Mutating an antibody Fv against a nuclear transport factor 2 family protein

The target is a nuclear transport factor 2 family protein from Actinomycetes: MCEGSGTVSVLDELVRMETEGWQALTTPSGADYYDEHLTANAMMAFPFGVMGREEAVESLRAGDPWASFEISEPQVVELTDDSAILVYRASAQREGAPAYTAVMTSVFVREDGRWLLAFHQQSPT

The starting Fv, with heavy chain (HC) and light chain (LC) each numbered sequentially: VH: EVQLQQSGPELVRPGASMKISCKASGYTFTDYPMNWVKQSHGKNLEWIGLIYSLIGLRSYNQKFKGKATLTVDKSSSTAYMELLSLTSEDSAVYYCARDGPTTVIGSRLAYWGQGTTLTVSS VL: QAVVTQESALTTSPGETVTLTCRSSTGIDSSKDYANWVQEKPDHLFTGLIGGTSYRFPGVPARFSGSLIGDKAALTITGAQTEDEAIYFCALGRGARLVFGGGTKLTVL

Modelled complex:
Amino acid sequence: MCEGSGTVSVLDELVRMETEGWQALTTPSGADYYDEHLTANAMMAFPFGVMGREEAVESLRAGDPWASFEISEPQVVELTDDSAILVYRASAQREGAPAYTAVMTSVFVREDGRWLLAFHQQSPT
Amino acid sequence: EVQLQQSGPELVRPGASMKISCKASGYTFTDYPMNWVKQSHGKNLEWIGLIYSLIGLRSYNQKFKGKATLTVDKSSSTAYMELLSLTSEDSAVYYCARDGPTTVIGSRLAYWGQGTTLTVSS
Amino acid sequence: QAVVTQESALTTSPGETVTLTCRSSTGIDSSKDYANWVQEKPDHLFTGLIGGTSYRFPGVPARFSGSLIGDKAALTITGAQTEDEAIYFCALGRGARLVFGGGTKLTVL
């Protein structure tokens, strides 16, 4: 791809991917996005334990949709041509509740020309 | 001091539904996952599921999907478990249990409620 | 589903060191699995002792420790006391899911 104002950076691509995931989680069927966009060996780390792909999707499906969200201060660490870490701050709100804020870490790998989420962890603030 | 106070014993008919409450005090209610555990015959323990209201997450033991529904009321710091379509096999003692420090992964079931005895009889 | 197995009963004496074990029919993968230990005293009085395999919860006496030994999770009581007579359950976890063992009745004579 030629360089220029139309060139999409890795940061822009991963922010778009993460935003699509958050947008999906504002709907009752939002876990379906992750069922399509997680690697086969994906993990999500939570205080109770580290979930594999299937458990993570089931747990997201059982959760309540977010009413709104905001992503800010995104940064990327490019590991290889086909792997990167996205770090950002999130603010999200459920209906009738105070905002949830956290620093998010998402590891992406490229498989067959597509970015897939390989790892996600949340650090509540 | 962390305390979990459960609702009292219940006697119900087969086919009914019932909700057990777990009132939490001594900590910030939303900061920790709350678990539910079934004890059958005074010994055997089974994990039913958890709810982590801070991050909006629920996880269920597959055996209890469709049987148990976990909810919270953040304003009263109370967790609930609703059991549906009760049968004699649901007769047991049920516990809520809060996980330990969220900085230690897998630090589970640190503080327990006193238990709620459910008897399902015709 | 994994079957989690514990000794049904153990007897020790005050001041002795005793180790309770917890085994999974499918093995324990130290990179994905963790163990929790819970004490039950009469009349359904449950207290968490150990989580994350080796983390002792606040307020739990230092004589209790958790570890992995070979392919088993272990709860060790170093210098058992008479008040340690209880039933001890392990719960092996992966992700959010926990599977309890059948419990070990510890007698301290």

Every structure and binding outcome here comes from computation, not experiment.

1. Is binding predicted to be tighter or looser after HC Ile105→Asp/LC Gly95→Trp? Far looser, so the starting design remains the incumbent. Originally, HC Ile105 rests against target Gly49, and LC Gly95 shares a backbone hydrogen bond with target Val50. The variant cannot be placed reliably on the target. A charge at a nonpolar contact or a bulky ring beside the target backbone could be responsible.

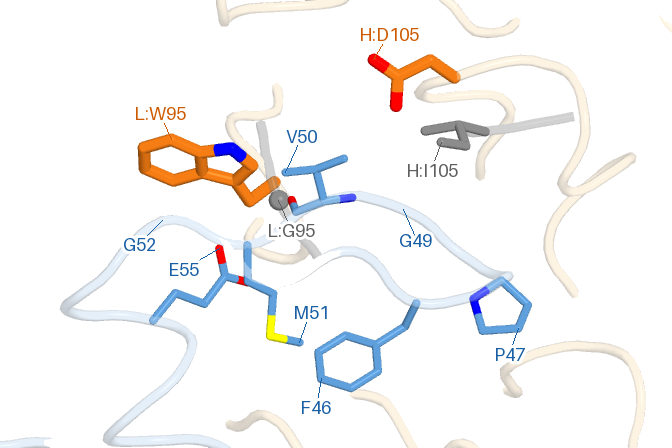
LC Gly95→Trp/HC Ile105→Asp near target Gly49, Val50 and Met51, with old side chains gray, new ones orange and target residues blue. Only one of the repeated predictions is pictured each time, with dashes for its possible hydrogen bonds; the discussion ignores those that don't recur across predictions.

2. Does the HC Leu54→Pro/LC Lys32→Ser variant gain or lose predicted affinity compared with the incumbent? It gains, and becomes the incumbent. HC Pro54 keeps leucine's contact with target Tyr100 but not with target Pro124, while LC residue 32 has no stable contact in either form. HC Tyr52 and HC Arg58 also shed contacts, so the contacts do not explain the gain. Proline may stiffen CDR-H2, but neither mutation is tested alone.

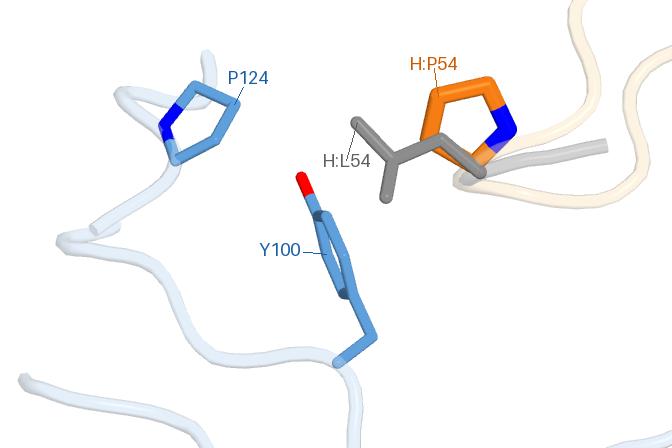
HC Leu54→Pro beside target Tyr100 and Pro124.

3. Is modelled binding diminished in the HC Leu50→Phe/HC Asp99→Glu variant? Yes, greatly. HC Phe50 retains target Phe48 and adds target Met51, while HC residue 99 only grazes target Phe48 either way. However, HC Ile105, Gly106 and Arg108 lose their holds on target Gly49, Pro47 and Phe48, respectively. The extra bulk of one or both mutations may push CDR-H3 off this target loop.

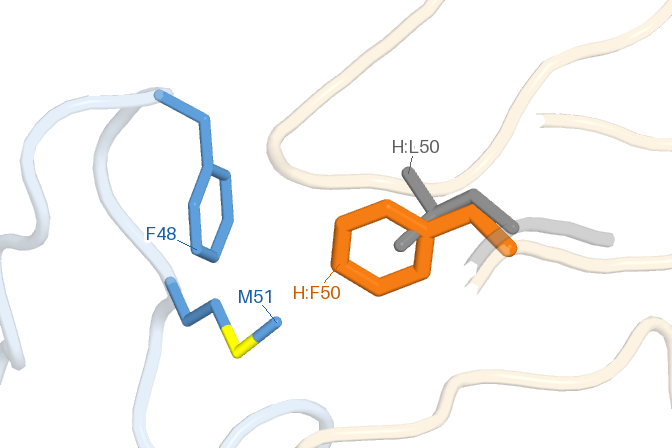
HC Leu50→Phe beside target Phe48 and Met51.

4. Does HC Ile55→Pro/HC Asp99→Asn help or hurt predicted binding? It hurts. HC Ile55 lies against target Phe46 and Tyr100 and makes a backbone hydrogen bond to target Arg94; proline keeps only the Tyr100 contact. HC residue 99 remains marginal. Proline's shorter reach and constrained backbone plausibly fit this aromatic patch less well, although removing the aspartate's charge may also matter.

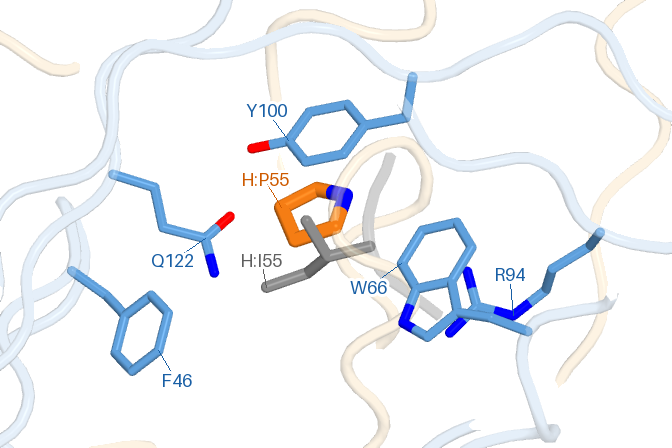
HC Ile55→Pro among target Phe46, Trp66, Arg94 and Tyr100.

5. Is the HC Ser59→Gln/HC Gly106→Ser variant predicted to improve on the incumbent? No, it is a step backward. HC Gln59 hydrogen-bonds to the backbone of target Glu55, a residue that serine only brushes, and HC Ser106 preserves glycine's backbone bond with target Pro47. Other binder residues gain contacts with target Phe48. These additions leave the decline unexplained, a reminder that extra hydrogen bonds need not improve a design.

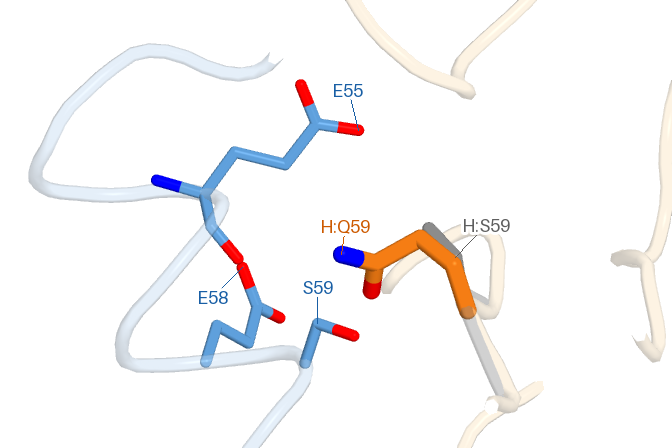
HC Ser59→Gln near target Glu55, Glu58 and Ser59.

6. Does HC Pro54→Ala/HC Thr102→Ile make this Fv a better predicted binder? No, a much worse one. In the incumbent, HC Pro54 meets target Tyr100 and HC Thr102 meets target Pro47. The variant has no dependable placement from which to read contacts. Alanine might relax CDR-H2, or isoleucine might suit CDR-H3 less well than a small polar residue.

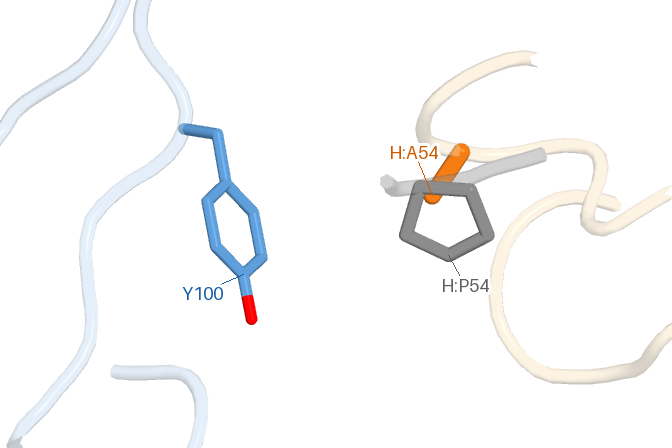
HC Pro54→Ala near target Tyr100, with the variant laid onto the earlier design's pose.

7. Should we expect tighter or looser binding after HC Pro33→Val/LC Arg97→Lys? Tighter, and both mutations carry forward. LC Lys97 maintains arginine's salt bridge with target Glu58. HC Val33 touches target Phe48 more lightly than proline does, while HC Tyr52 gains contact with target Phe46. A subtle repacking around these aromatic rings may help, but the credit cannot be assigned to either mutation.

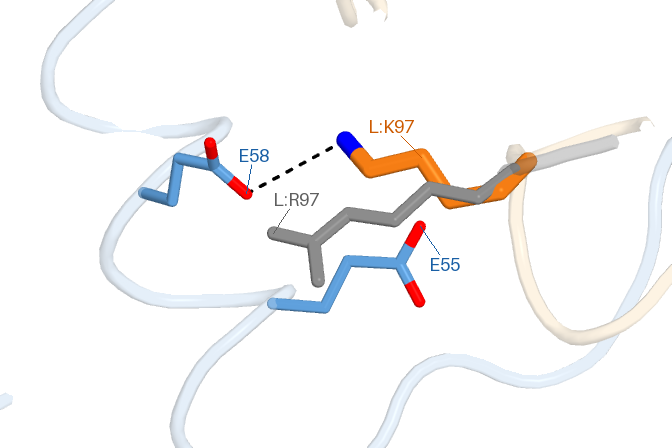
LC Arg97→Lys near target Glu55 and Glu58.

8. Does the HC Arg58→Lys variant gain or lose computed affinity? Neither; it is roughly conserved, and the incumbent stays. HC Arg58 forms a salt bridge with target Asp64, whereas lysine only skims target Ser59, Ala62 and Asp64. That particular bridge therefore seems dispensable, at least while a positive charge remains nearby.

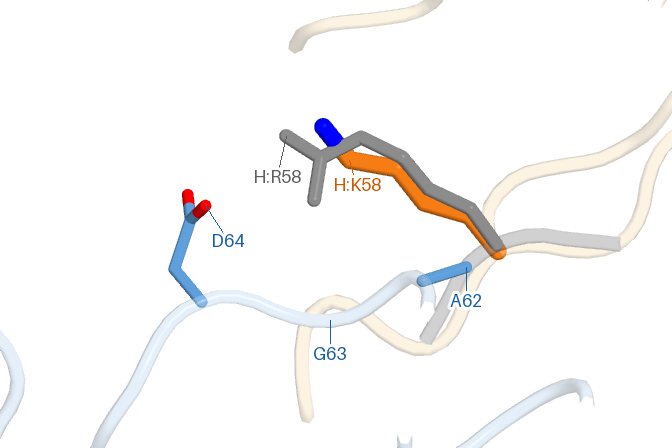
HC Arg58→Lys beside target Ala62, Gly63 and Asp64.

9. Is predicted binding diminished in the LC Tyr34→Ile/LC Ala96→Tyr variant? Yes, sharply. LC residue 34 loses its faint contact with target Gly49. LC Tyr96 keeps target Phe48, presses against target Met51 and Glu55, and hydrogen-bonds to target Glu58, but alanine's backbone bond to Glu55 disappears. The large ring may prevent a close backbone approach, and removing LC Tyr34 may deprive neighbouring loops of support.

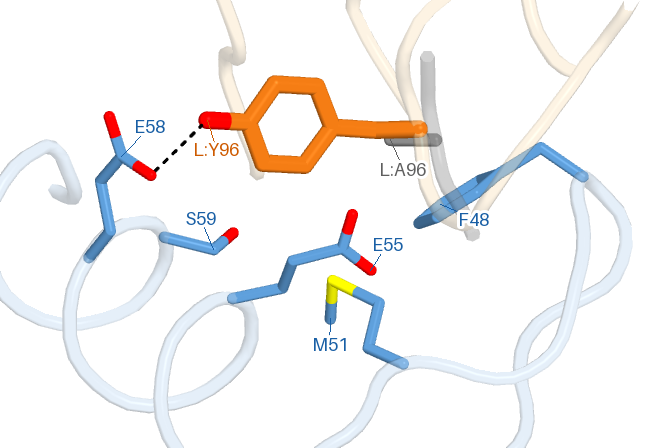
LC Ala96→Tyr among target Phe48, Met51, Glu55 and Glu58.

10. Does HC Thr102→Ser/HC Ile105→Arg help or hurt modelled binding? Neither, so the incumbent is retained. HC Ser102 touches target Pro47 as threonine does. HC Arg105 keeps isoleucine's contact with target Gly49 and extends to target Val50. Serine conserves a small hydroxyl-bearing side chain, and arginine's hydrocarbon stem can probably stand in for isoleucine.

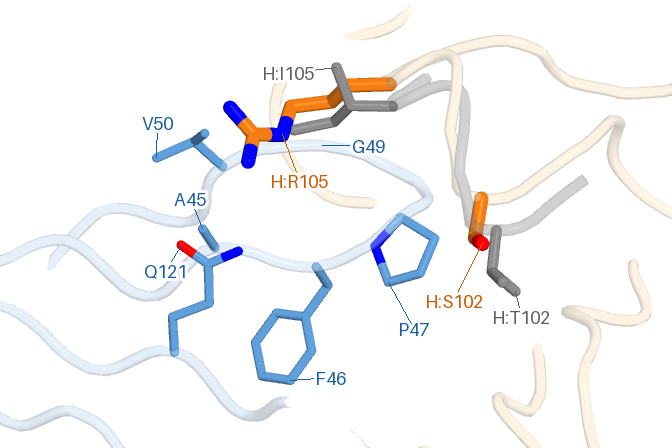
HC Ile105→Arg/HC Thr102→Ser near target Pro47, Gly49 and Val50.

11. Is the HC Gly56→Gln/LC Ala96→Trp variant predicted to be an improvement? No, a large step backward, with no trustworthy model of the complex. In the incumbent, HC Gly56 grazes target Gly63 and Arg94, while LC Ala96 fits against target Phe48 and bonds through its backbone to target Glu55. A second setback with an aromatic at LC position 96 suggests limited room, though each comes with another mutation.

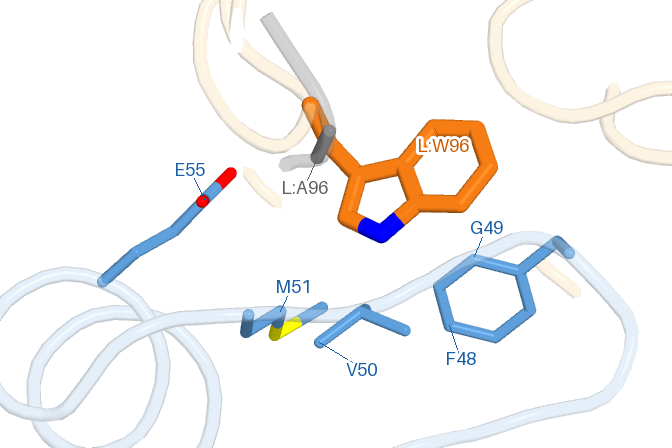
LC Ala96→Trp near target Phe48, Met51 and Glu55.

12. Does HC Thr102→Ile/LC Lys97→Arg make a better binder in the predictions? No, a worse one. HC Ile102 still meets target Pro47, but LC Arg97 loses the salt bridge with target Glu58 and merely brushes target Glu55. New hydrogen bonds elsewhere to the target Phe48 backbone do not compensate. The lost bridge may contribute, yet arginine forms it in an earlier incumbent, so the isoleucine is also suspect.

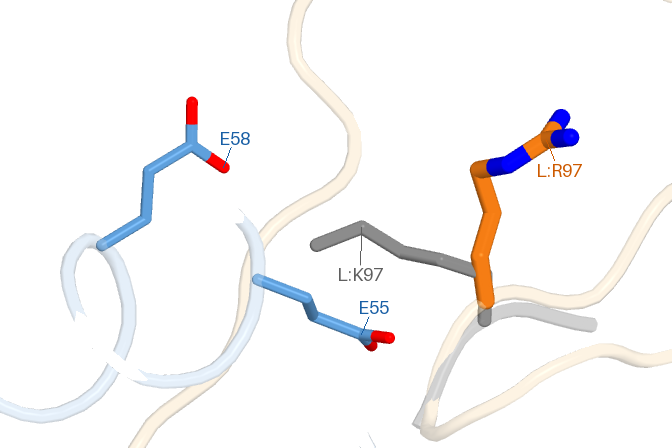
LC Lys97→Arg near target Glu55 and Glu58.

13. Is computed binding tighter or looser after HC Gly106→Phe/LC Gly95→Tyr? Much looser. HC Phe106 trades glycine's backbone bond with target Pro47 for contact with target Gly49 and Val50. LC Tyr95 lies along target Val50, Met51 and Gly52, replacing glycine's light touches. Contacts shift elsewhere too, with HC Leu50 and HC Arg108 releasing target Phe48. The new rings may wedge apart surfaces that glycine lets approach closely.

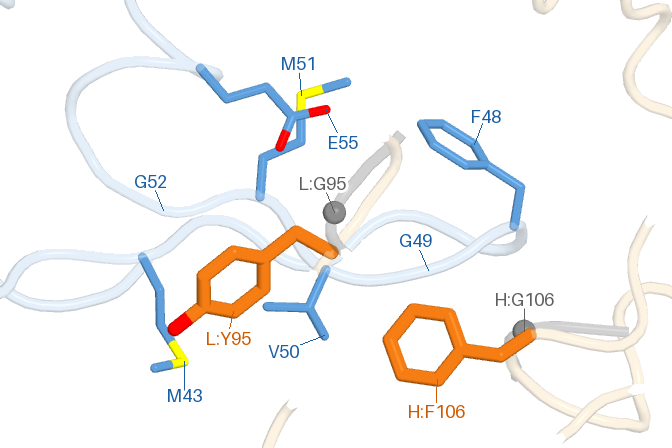
LC Gly95→Tyr/HC Gly106→Phe along target Phe48 through Gly52.

14. Does the HC Ile105→Glu variant gain or lose predicted affinity? It loses. Glutamate still contacts target Gly49, but HC Tyr52 loses target Phe46. Since the variant with arginine here holds level and the one with aspartate falls far behind, negative charge is a likely cause. A carboxylate is costly to strip of water, and the target site already carries acidic residues.

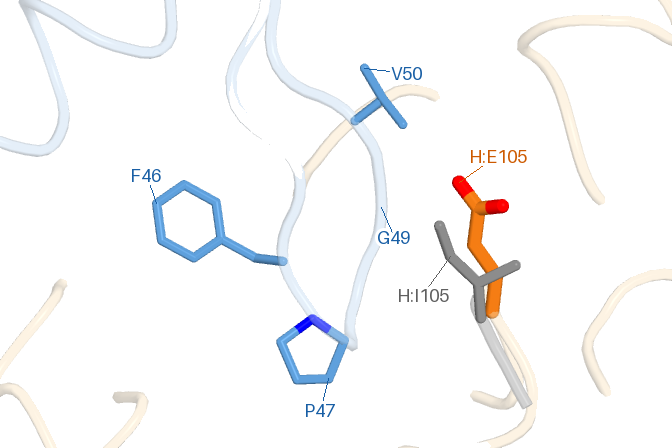
HC Ile105→Glu near target Phe46, Pro47, Gly49 and Val50.

15. Is binding expected to be diminished in the HC Phe29→Asp variant? No, it is enhanced, and this variant becomes the incumbent. Neither side chain makes a lasting target contact. Elsewhere, HC Tyr52 regains target Phe48 and HC Thr102 loses target Pro47. The single mutation earns the credit, but its effect appears indirect, perhaps through a change in CDR-H1 that shifts adjacent loops.

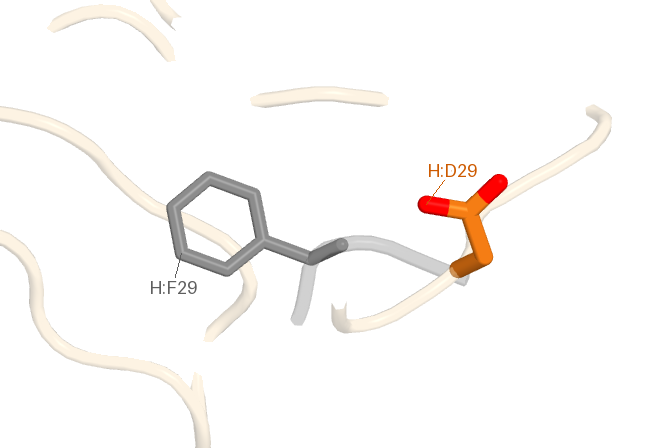
HC Phe29→Asp, with the earlier binder laid onto the variant's pose and no target residue close enough to draw.

16. Does LC Ser31→Thr help or hurt predicted binding? Neither, and the incumbent stands. This CDR-L1 position has no persistent target contact with either residue, so the added methyl group probably has little to act on.

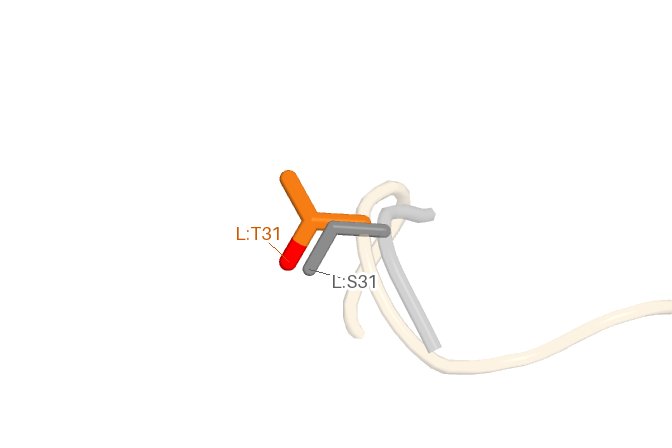
LC Ser31→Thr, with no target residue close enough to draw.

The best design is variant 15, which carries HC Phe29→Asp/HC Pro33→Val/HC Leu54→Pro/LC Lys32→Ser/LC Arg97→Lys. It is predicted to bind far better than the starting Fv, and its interface is modelled with confidence.

Its sequence is: VH: EVQLQQSGPELVRPGASMKISCKASGYTDTDYVMNWVKQSHGKNLEWIGLIYSPIGLRSYNQKFKGKATLTVDKSSSTAYMELLSLTSEDSAVYYCARDGPTTVIGSRLAYWGQGTTLTVSS VL: QAVVTQESALTTSPGETVTLTCRSSTGIDSSSDYANWVQEKPDHLFTGLIGGTSYRFPGVPARFSGSLIGDKAALTITGAQTEDEAIYFCALGRGAKLVFGGGTKLTVL

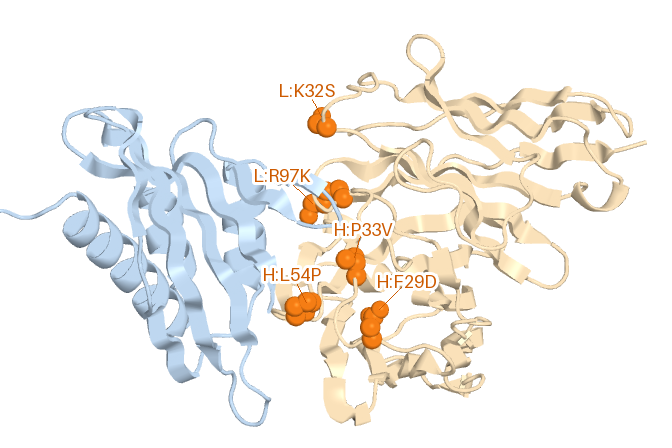
The whole final complex, with the target pale blue, the binder pale orange and side chains that differ from the start as orange spheres.

The predictions favor a binder that surrounds the target loop from Phe46 to Gly49 with closely fitted, largely nonpolar surfaces. HC Val33, Leu50, Tyr52, Leu57 and Arg108, together with LC Ala96, gather around target Phe48. Hydrophobic HC Pro54 and Ile55 cover target Tyr100, with the isoleucine also reaching target Phe46 and Trp66. Backbone hydrogen bonds link HC Gly106 to target Pro47, HC Ile55 to target Arg94, and LC Ala96 to target Glu55. Positive side chains complement the acidic residues: HC Lys65 and LC Lys97 pair with target Glu58, and HC Arg58, where lysine does about as well, pairs with target Asp64. Away from the interface, aspartate is favored over phenylalanine at HC position 29.

The predictions disfavor negative charge at HC position 105. On the weaker evidence of paired mutations, they also disfavor proline at HC position 55, isoleucine at HC position 102, and aromatic rings in place of HC Leu50, HC Gly106, LC Gly95 or LC Ala96, even when those rings add contacts.